User: How does a nanobody grip a site where exposed strands carry greasy side chains, with acidic residues and polar loops around the edges? The target is a bacterial DUF3224 domain-containing protein.

Target sequence: MAIRATFEIEITPTEAVLPATGRFDFAKVWTGDIRGVSRGVMLSAGDPASGTAGYVALEVFEGTIGERSGTVAFQQLGTMDHGNQGLRYLVVPGSGTGDLVGAIGVLNLKVDSDSGIHSVVLELSSDR

Starting nanobody: QVQLVETGGGLVQPGGSLRLSCAASGFTGTILRDGWARQVPGKGLEWVSYIFGSGRTNYQDSVKGRFTISRDNAKSTVYLQMNSLKPEDTAVYYCATLLSPPGTPFVDYSWGQGTQVTVSS

A model of the two together, with the target as the first chain:
Amino acid sequence: MAIRATFEIEITPTEAVLPATGRFDFAKVWTGDIRGVSRGVMLSAGDPASGTAGYVALEVFEGTIGERSGTVAFQQLGTMDHGNQGLRYLVVPGSGTGDLVGAIGVLNLKVDSDSGIHSVVLELSSDR
Amino acid sequence: QVQLVETGGGLVQPGGSLRLSCAASGFTGTILRDGWARQVPGKGLEWVSYIFGSGRTNYQDSVKGRFTISRDNAKSTVYLQMNSLKPEDTAVYYCATLLSPPGTPFVDYSWGQGTQVTVSS
């Protein structure tokens, strides 16, 4: 069964951890088959406006995914090289609590070019 | 290339008012939030107010009730209405815009060159 959701995001630039990098703290409100909130940090380098940049992010979600309630972490590795984008957006293995214990999977994120809407399809797996 | 231009600064007496404007040009993508920060003499850069893409606002405690942030999306302009100004509001005020290039989860921000606000009797 496909797990589909959207999220609203609020991002706050925060003091950089390292020279020549950026730090952004963020909060998401998820609606759809993923329902809840997450908070996280993005660390970045490069210049996305010029088409070459990268980031990593870590966030903790609290809420419900499908019928499973608990907490779980997500991790991201975003790349852009001369405008060519790549994204790995993963459930962090071993991070689940409650009904999310043992959750693993891949989040497929699309950001609409016009509206900016963040849409996610989660491919959730289980080792059970 | 994003350009941000602040206007509306100046010299004003305590209790007076000023309205800062920040006009954005030369960008494509989504504005995730606009904001104002200030450089107070002898101190570091501190945030003053933000308005998110949703319209939600946030204010530093010292300016709540005196300052109002707003945005005109048709003009790509964000405003800061500053009332009941105090000497401690004296600073260079910078607008900042957090952007997302079209269709990406990336973020970037741009700063204006600043406008001086001086509150002095």
């Amino acid at each position: 069964m496909a797990i589909r959701a959207t999220f609203e995001i609020e991002i706050t630039p925060t003091e950089a951890v390292l020279p020549a990098t950026g730090r952004f703290d963020f909060a998401k409100v998820w609606t759809g088959d993923i329902r809840g909130v997450s908070r996280g940090v993005m660390l970045s380098a490069g210049d996305p406006a010029s088409g070459t940049a990268g980031y990593v992010a870590l966030e903790v979600f609290e809420g419900t995914i499908g019928e499973r309630s608990g907490t779980v972490a997500f991790q991201q590795l975003g790349t852009m090289d001369h405008g060519n984008q790549g994204l790995r957006y993963l459930v962090v293995p071993g991070s689940g609590t409650g009904d999310l214990v043992g959750a693993i999977g891949v989040l497929n994120l699309k950001v609409d070019s016009d509206s900016g809407i963040h849409s996610v399809v989660l491919e959730l797996s289980s080792d059970r | 290339q994003v350009q941000l231009v602040e206007t509306g600064g100046g010299l004003v007496q305590p209790g007076g008012s000023l309205r800062l404007s920040c006009a954005a040009s030369g960008f494509t993508g989504t504005i995730l939030r606009d904001g104002w920060a200030r450089q107070v003499p002898g101190k570091g850069l501190e945030w003053v107010s933000y308005i998110f893409g949703s319209g939600r606002t946030n204010y530093q405690d010292s300016v709540k009730g005196r300052f109002t942030i707003s945005r005109d999306n048709a003009k790509s302009t964000v405003y800061l209405q500053m009332n009941s100004l105090k000497p401690e509001d004296t600073a260079v005020y910078y607008c900042a815009t957090l952007l997302s290039p079209p269709g990406t989860p990336f973020v970037d921000y741009s700063w204006g060159q600043g406008t001086q606000v001086t509150v002095s009797s």

Advisor: It has to cover nonpolar surface without stranding polar groups away from water. All structures and binding outcomes here are computed estimates, and none has been measured. Numbering runs sequentially along each chain, without an antibody scheme. Changes are always in the binder and are compared with the parent sequence, the best so far.

User: Binder F52 lies against target E10, and V107 against target F24. Would F52N+V107F be worth keeping?

Advisor: No, predicted binding declines sharply. No reliable pose emerges, so crowding at target F24 by the larger ring is only a guess.

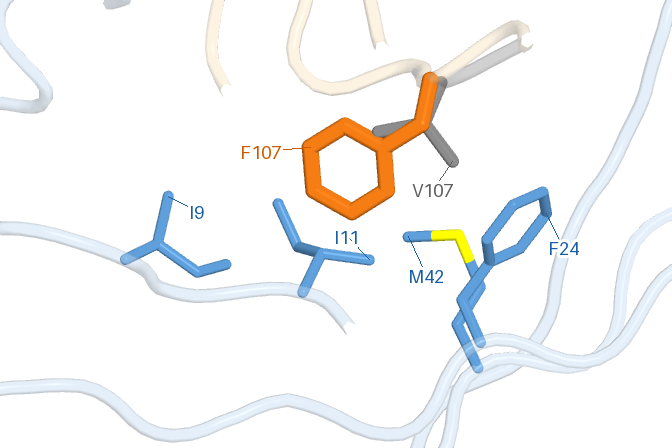
V107F near target I11 and F24, with the old side chain gray, the new one orange and target residues blue. Throughout, dashed lines are the polar contacts of just the one model drawn; a bond that most other predictions lack is treated as absent in the text.

User: R56 forms a salt bridge with target E10, while D108 touches target P48 near the like-charged D47. Would R56Q+D108N be a step backward?

Advisor: Yes, a long one in the predictions, leaving the pose uncertain. Losing the salt bridge may outweigh any relief from repulsion.

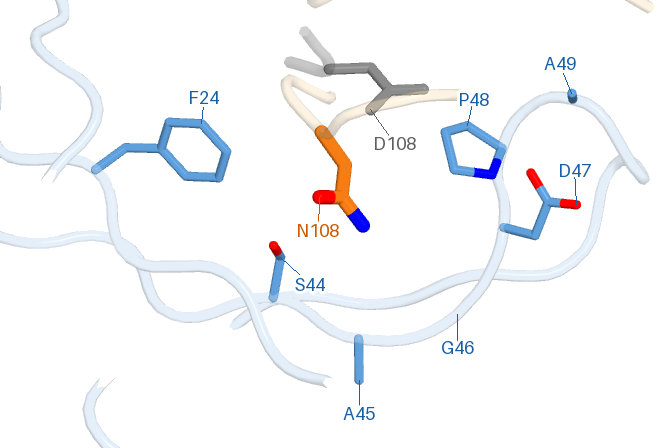
D108N near target D47, P48 and A49.

User: I only have budget for improvements. T30 grazes target G116, and S100 has no steady partner. Does T30I+S100H qualify?

Advisor: It qualifies; predicted binding rises, making this the parent sequence. I30 rests on target G116, while H100 meets target V111 and hydrogen-bonds to H118. The binder's G103 backbone also bonds to target S113. The larger side chains probably fill unused space along this edge.

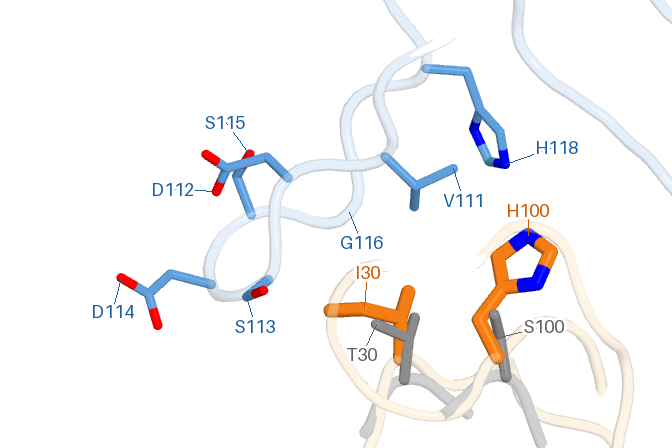
T30I+S100H beside target V111, G116 and H118.

User: D34 has no lasting contact, H100 holds target V111 and H118, and P105 sits on target Y55 and L109. Is D34N+H100Y+P105N worth adopting?

Advisor: No, modelled binding falls steeply, with no dependable pose. Polar asparagine may suit proline's greasy patch poorly, though the changes can't be separated.

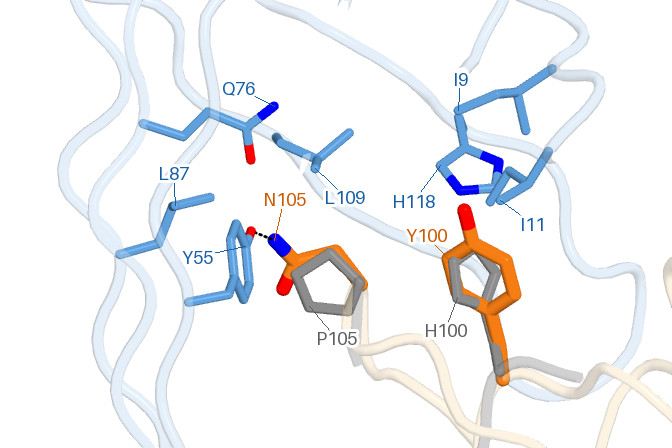
P105N+H100Y near target Y55, L109 and H118.

User: R33 touches target P13, and D108 remains near target D47. Would R33M+D108S set us back?

Advisor: No, the prediction is more like standing still, so the parent sequence stays. M33 keeps target P13 and S108 reaches P48, but binder L32 leaves target I11. Gains and losses may cancel.

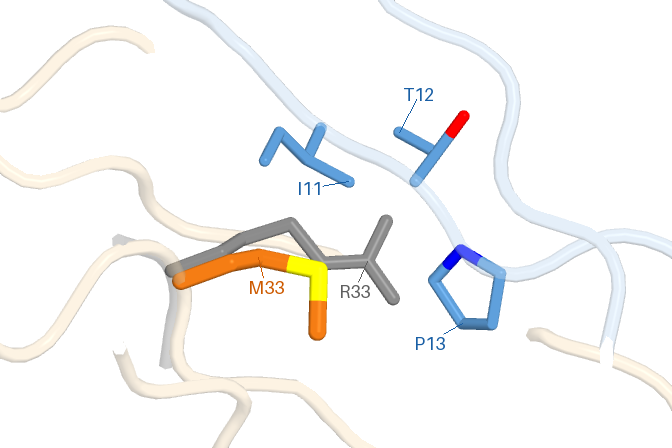
R33M beside target I11, T12 and P13.

User: With D108 still by target D47 and Y109 on target P13, does D108S+Y109L earn its budget?

Advisor: It does; computed binding goes up, and both changes carry forward. S108 brushes target D47, P48 and A49, and binder L109 keeps target P13. Serine removes a like charge, but gave no gain alongside R33M, so leucine's smaller size may matter.

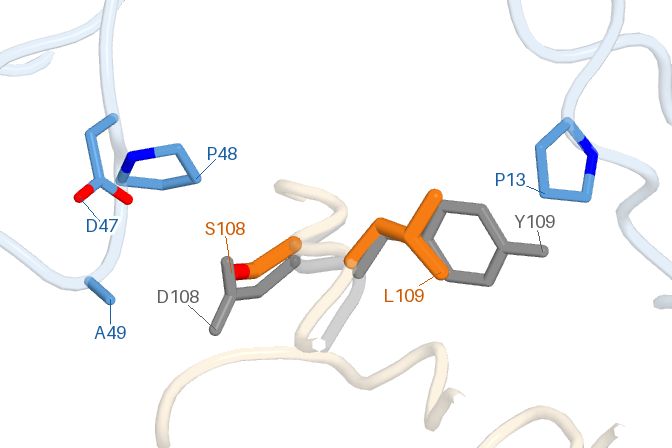
D108S+Y109L near target P13, D47 and P48.

User: F52 covers target E10, and the G103 backbone bonds to target S113. Would F52Y+G103T be worth keeping?

Advisor: No, predicted binding declines. Y52 adds a hydrogen bond to target T12, but T103 loses the S113 bond and binder H100 slips off target V111. A branched side chain may distort this CDR3 turn.

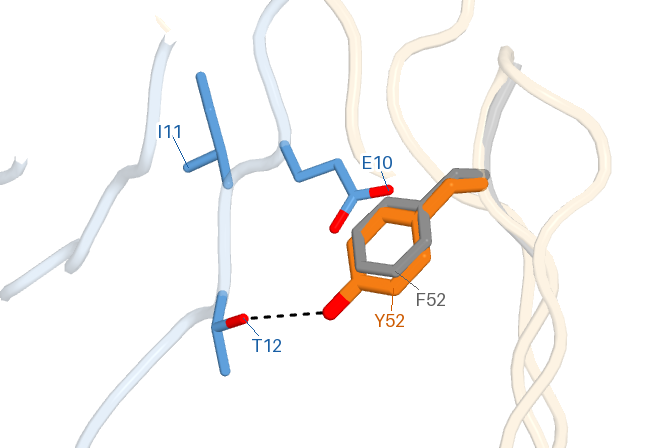
F52Y beside target E10, I11 and T12.

User: R33 rests on target P13, and T104 on target M80 and Q85. Is R33Q+T104I a step backward?

Advisor: Yes, modelled binding worsens greatly. Q33 bonds to the target I11 backbone, and I104 spreads over target G78 and Q85 through L87. Yet binder P105 loses target Y55 and G103 loses target S113, suggesting that the new contacts displace the loop.

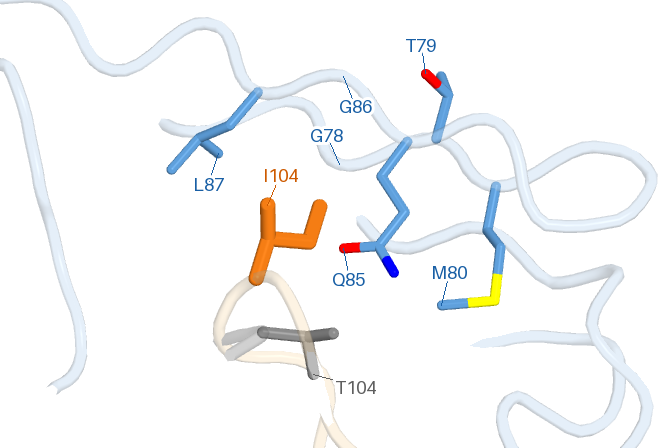
T104I among target G78, M80, Q85 and L87.

User: P102 skims target S113, and P105 covers target Y55 and L109. Does P102L+P105V qualify as an improvement?

Advisor: It doesn't; predicted binding is flat, and neither is kept. L102 leans on target S113, and V105 keeps proline's partners, so a compact nonpolar residue seems sufficient there. G103's hydrogen bond disappears without evident net cost.

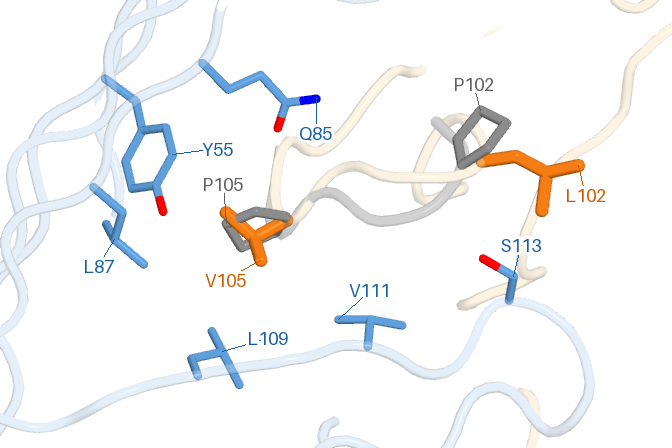
P105V+P102L near target Y55, L109 and S113.

User: R33 touches target P13, while D34 and Y50 lack steady partners. Is R33M+D34N+Y50L worth adopting?

Advisor: Yes, predicted binding improves, giving a new parent sequence. M33 keeps target P13, L50 meets target T12, and binder framework residue W47 bonds to the P13 backbone. N34 makes no lasting contact. Slimmer, uncharged side chains may let this strand settle closer, though no change is isolated.

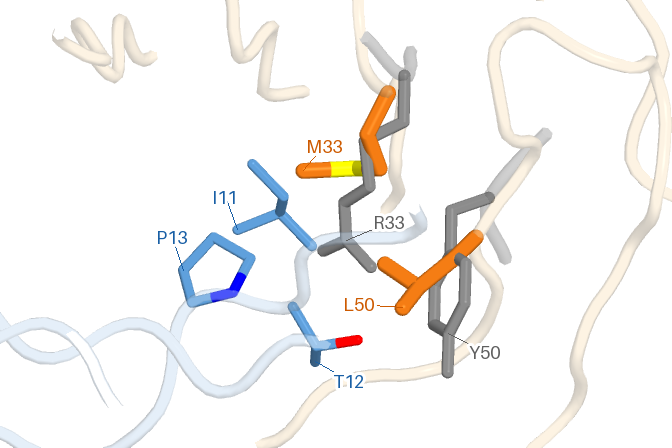
R33M+Y50L beside target I11, T12 and P13.

User: H100 engages target V111 and H118, and binder L109 now touches target P13 and F24. Would H100N+L109W lose ground?

Advisor: Yes, a great deal in the model. N100 hardly reaches target H118. W109 keeps leucine's partners, but W47's bond and L50's contact vanish, as though the big ring props the interface open.

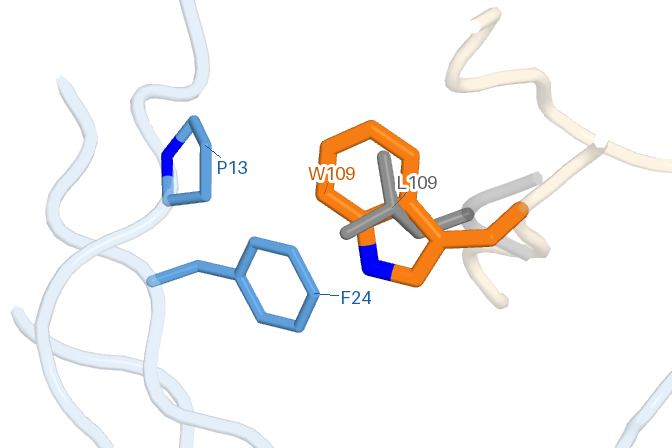
L109W against target P13 and F24.

User: S54 grazes target E10, while F106 nestles among target P48, A53 through Y55, and G78 through M80. Does S54T+F106W make the budget?

Advisor: It doesn't; expected binding goes down. T54 bonds to target E10 and W106 keeps the same neighbors, but binder P101 and P105 lose target P48 and Y55. This glycine-lined hollow may fit phenylalanine more comfortably.

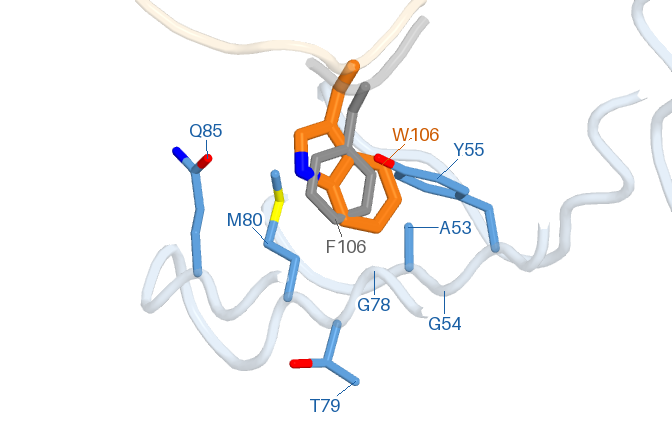
F106W among target A53, Y55, G78 and M80.

User: P102 skims target S113, G103 bonds to it, and binder L109 touches target P13 and F24. Is P102Q+G103Y+L109Y worth keeping?

Advisor: No, computed binding declines sharply. Q102 finds no partner, and Y103 leans on target S113 without the bond. Y109 keeps its neighbors, but W47's bond and L50's contact go again, hinting at excess bulk.

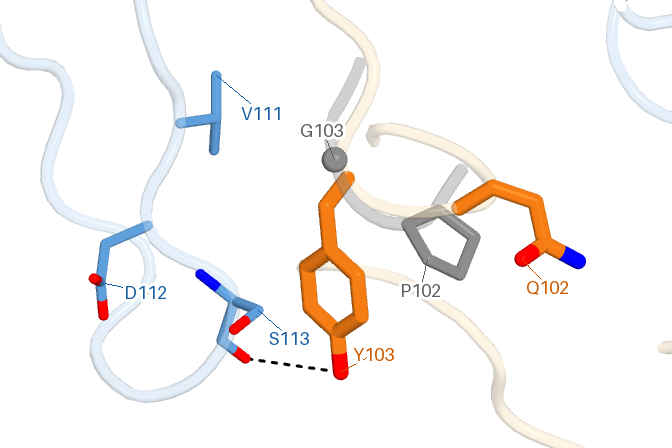
G103Y+P102Q near target V111, D112 and S113.

User: I30 rests on target G116, and binder L109 on target P13 and F24. Would I30L+L109I be a step backward?

Advisor: Yes, predicted binding worsens. L30 retains target G116, but I109 loses target F24. These residues are isomers, so branching and reach probably matter beyond greasiness.

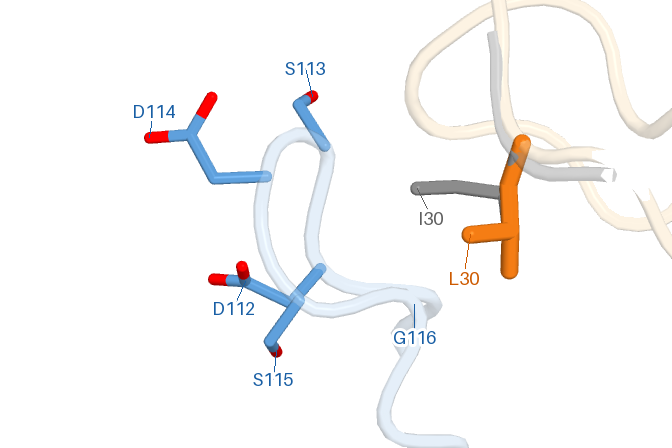
I30L beside the target loop from D112 to G116.

User: R56 pairs with target E10, G103 bonds to target S113, and P105 covers target Y55 and L109. Does R56Y+G103A+P105R qualify?

Advisor: It doesn't; modelled binding drops steeply. Y56 touches target E10 without a salt bridge. The A103 and R105 backbones bond to target Q85, and R105 trades target Y55 for L87. Breaking an ion pair and putting charge on a greasy patch are both plausible costs.

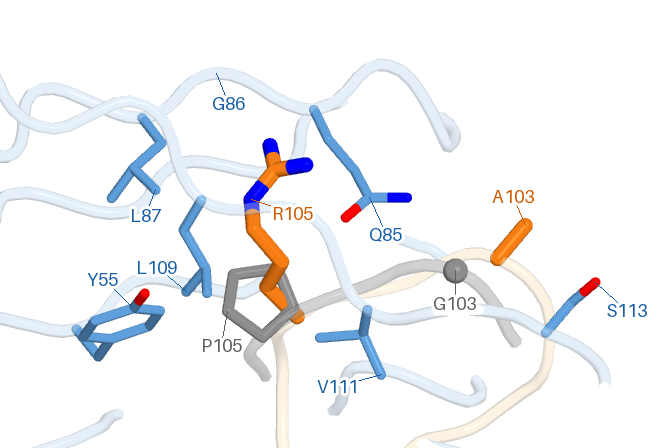
P105R+G103A near target Y55, Q85, L87 and L109.

User: I30 touches target G116, L50 touches target T12, and H100 holds target V111 and H118. Is I30T+L50Y+H100L worth adopting?

Advisor: No, predicted binding declines. T30 only brushes the target loop, and Y50 bonds to the target P13 backbone as W47 lets go. L100 covers target V111 and G116 but cannot hydrogen-bond to H118, which may contribute.

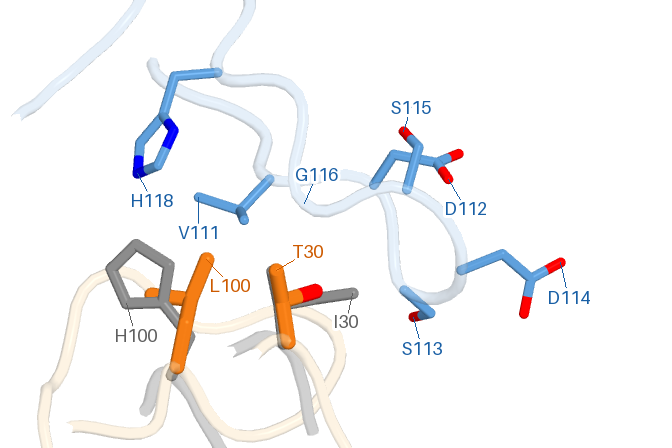
H100L+I30T beside target V111, G116 and H118.

User: P102 and G103 sit by target S113, and binder L109 lies on target P13 and F24. Would P102I+G103A+L109Y set us back?

Advisor: Yes, far back in the predictions. I102 still only skims target S113, and A103 loses its bond. Y109 keeps its partners, but W47's bond and L50's contact disappear again, consistent with a ring being too bulky here.

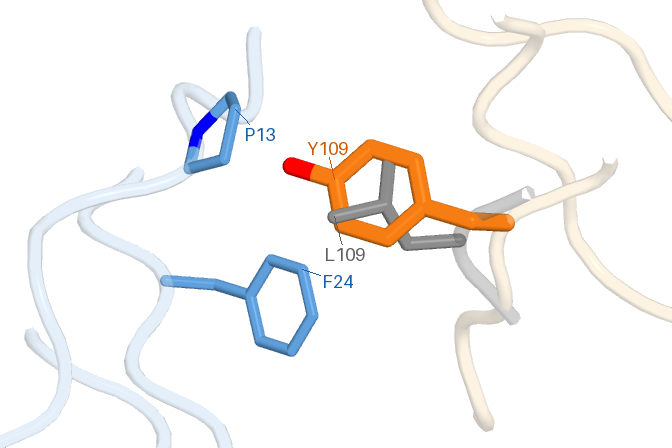
L109Y against target P13 and F24.

User: H100 holds target V111 and H118, F106 fills the hollow by target Y55, and V107 touches target F24. Does H100M+F106W+V107S earn its budget?

Advisor: It doesn't; computed binding falls heavily. M100 touches target H118 without bonding, and W106 extends to target Q85. S107 leaves target F24, as does binder L98, so uncovering that ring probably adds to the loss.

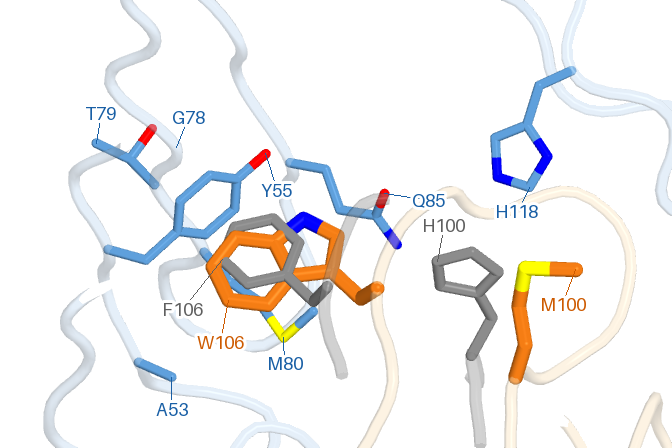
F106W+H100M near target Y55, M80, Q85 and H118.

User: Which design comes out best, and what does this target want?

Advisor: The best carries T30I+R33M+D34N+Y50L+S100H+D108S+Y109L. Its modelled interface is confident, and it is predicted to bind far better than the start.

Final sequence: QVQLVETGGGLVQPGGSLRLSCAASGFTGIILMNGWARQVPGKGLEWVSLIFGSGRTNYQDSVKGRFTISRDNAKSTVYLQMNSLKPEDTAVYYCATLLHPPGTPFVSLSWGQGTQVTVSS

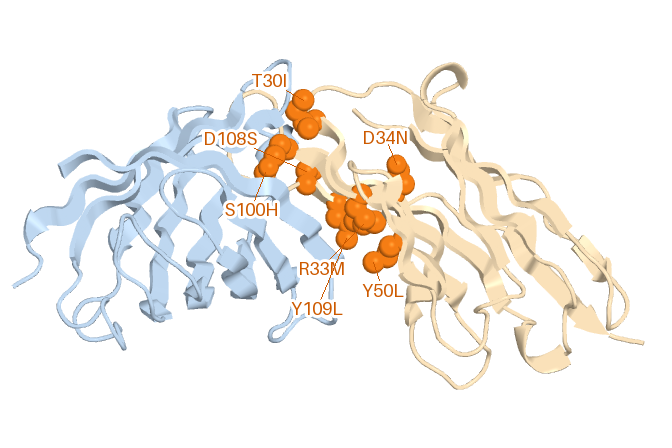
The whole final complex, with the target pale blue, the binder pale orange and side chains that differ from the start as orange spheres.

The changes came in groups, so individual preferences are inferences. The predictions favor a snug, nonpolar CDR3: F106 in the hollow by target G54 and G78, proline or valine at 105 over target Y55 and L109, and binder L98, V107 and L109 covering target F24. Around it, they favor I30 on target G116, M33 and W47 on target P13, and L50 on target T12.

Polar groups do best with matched partners: R56 with target E10, H100 with target H118, and S108, which in the final model hydrogen-bonds to target D47. The predictions also favor keeping G103 and T104, and avoiding rings at binder 109, tryptophan at 106, and polar or charged side chains at 105. Extra contacts seem to help little when they displace those already in place.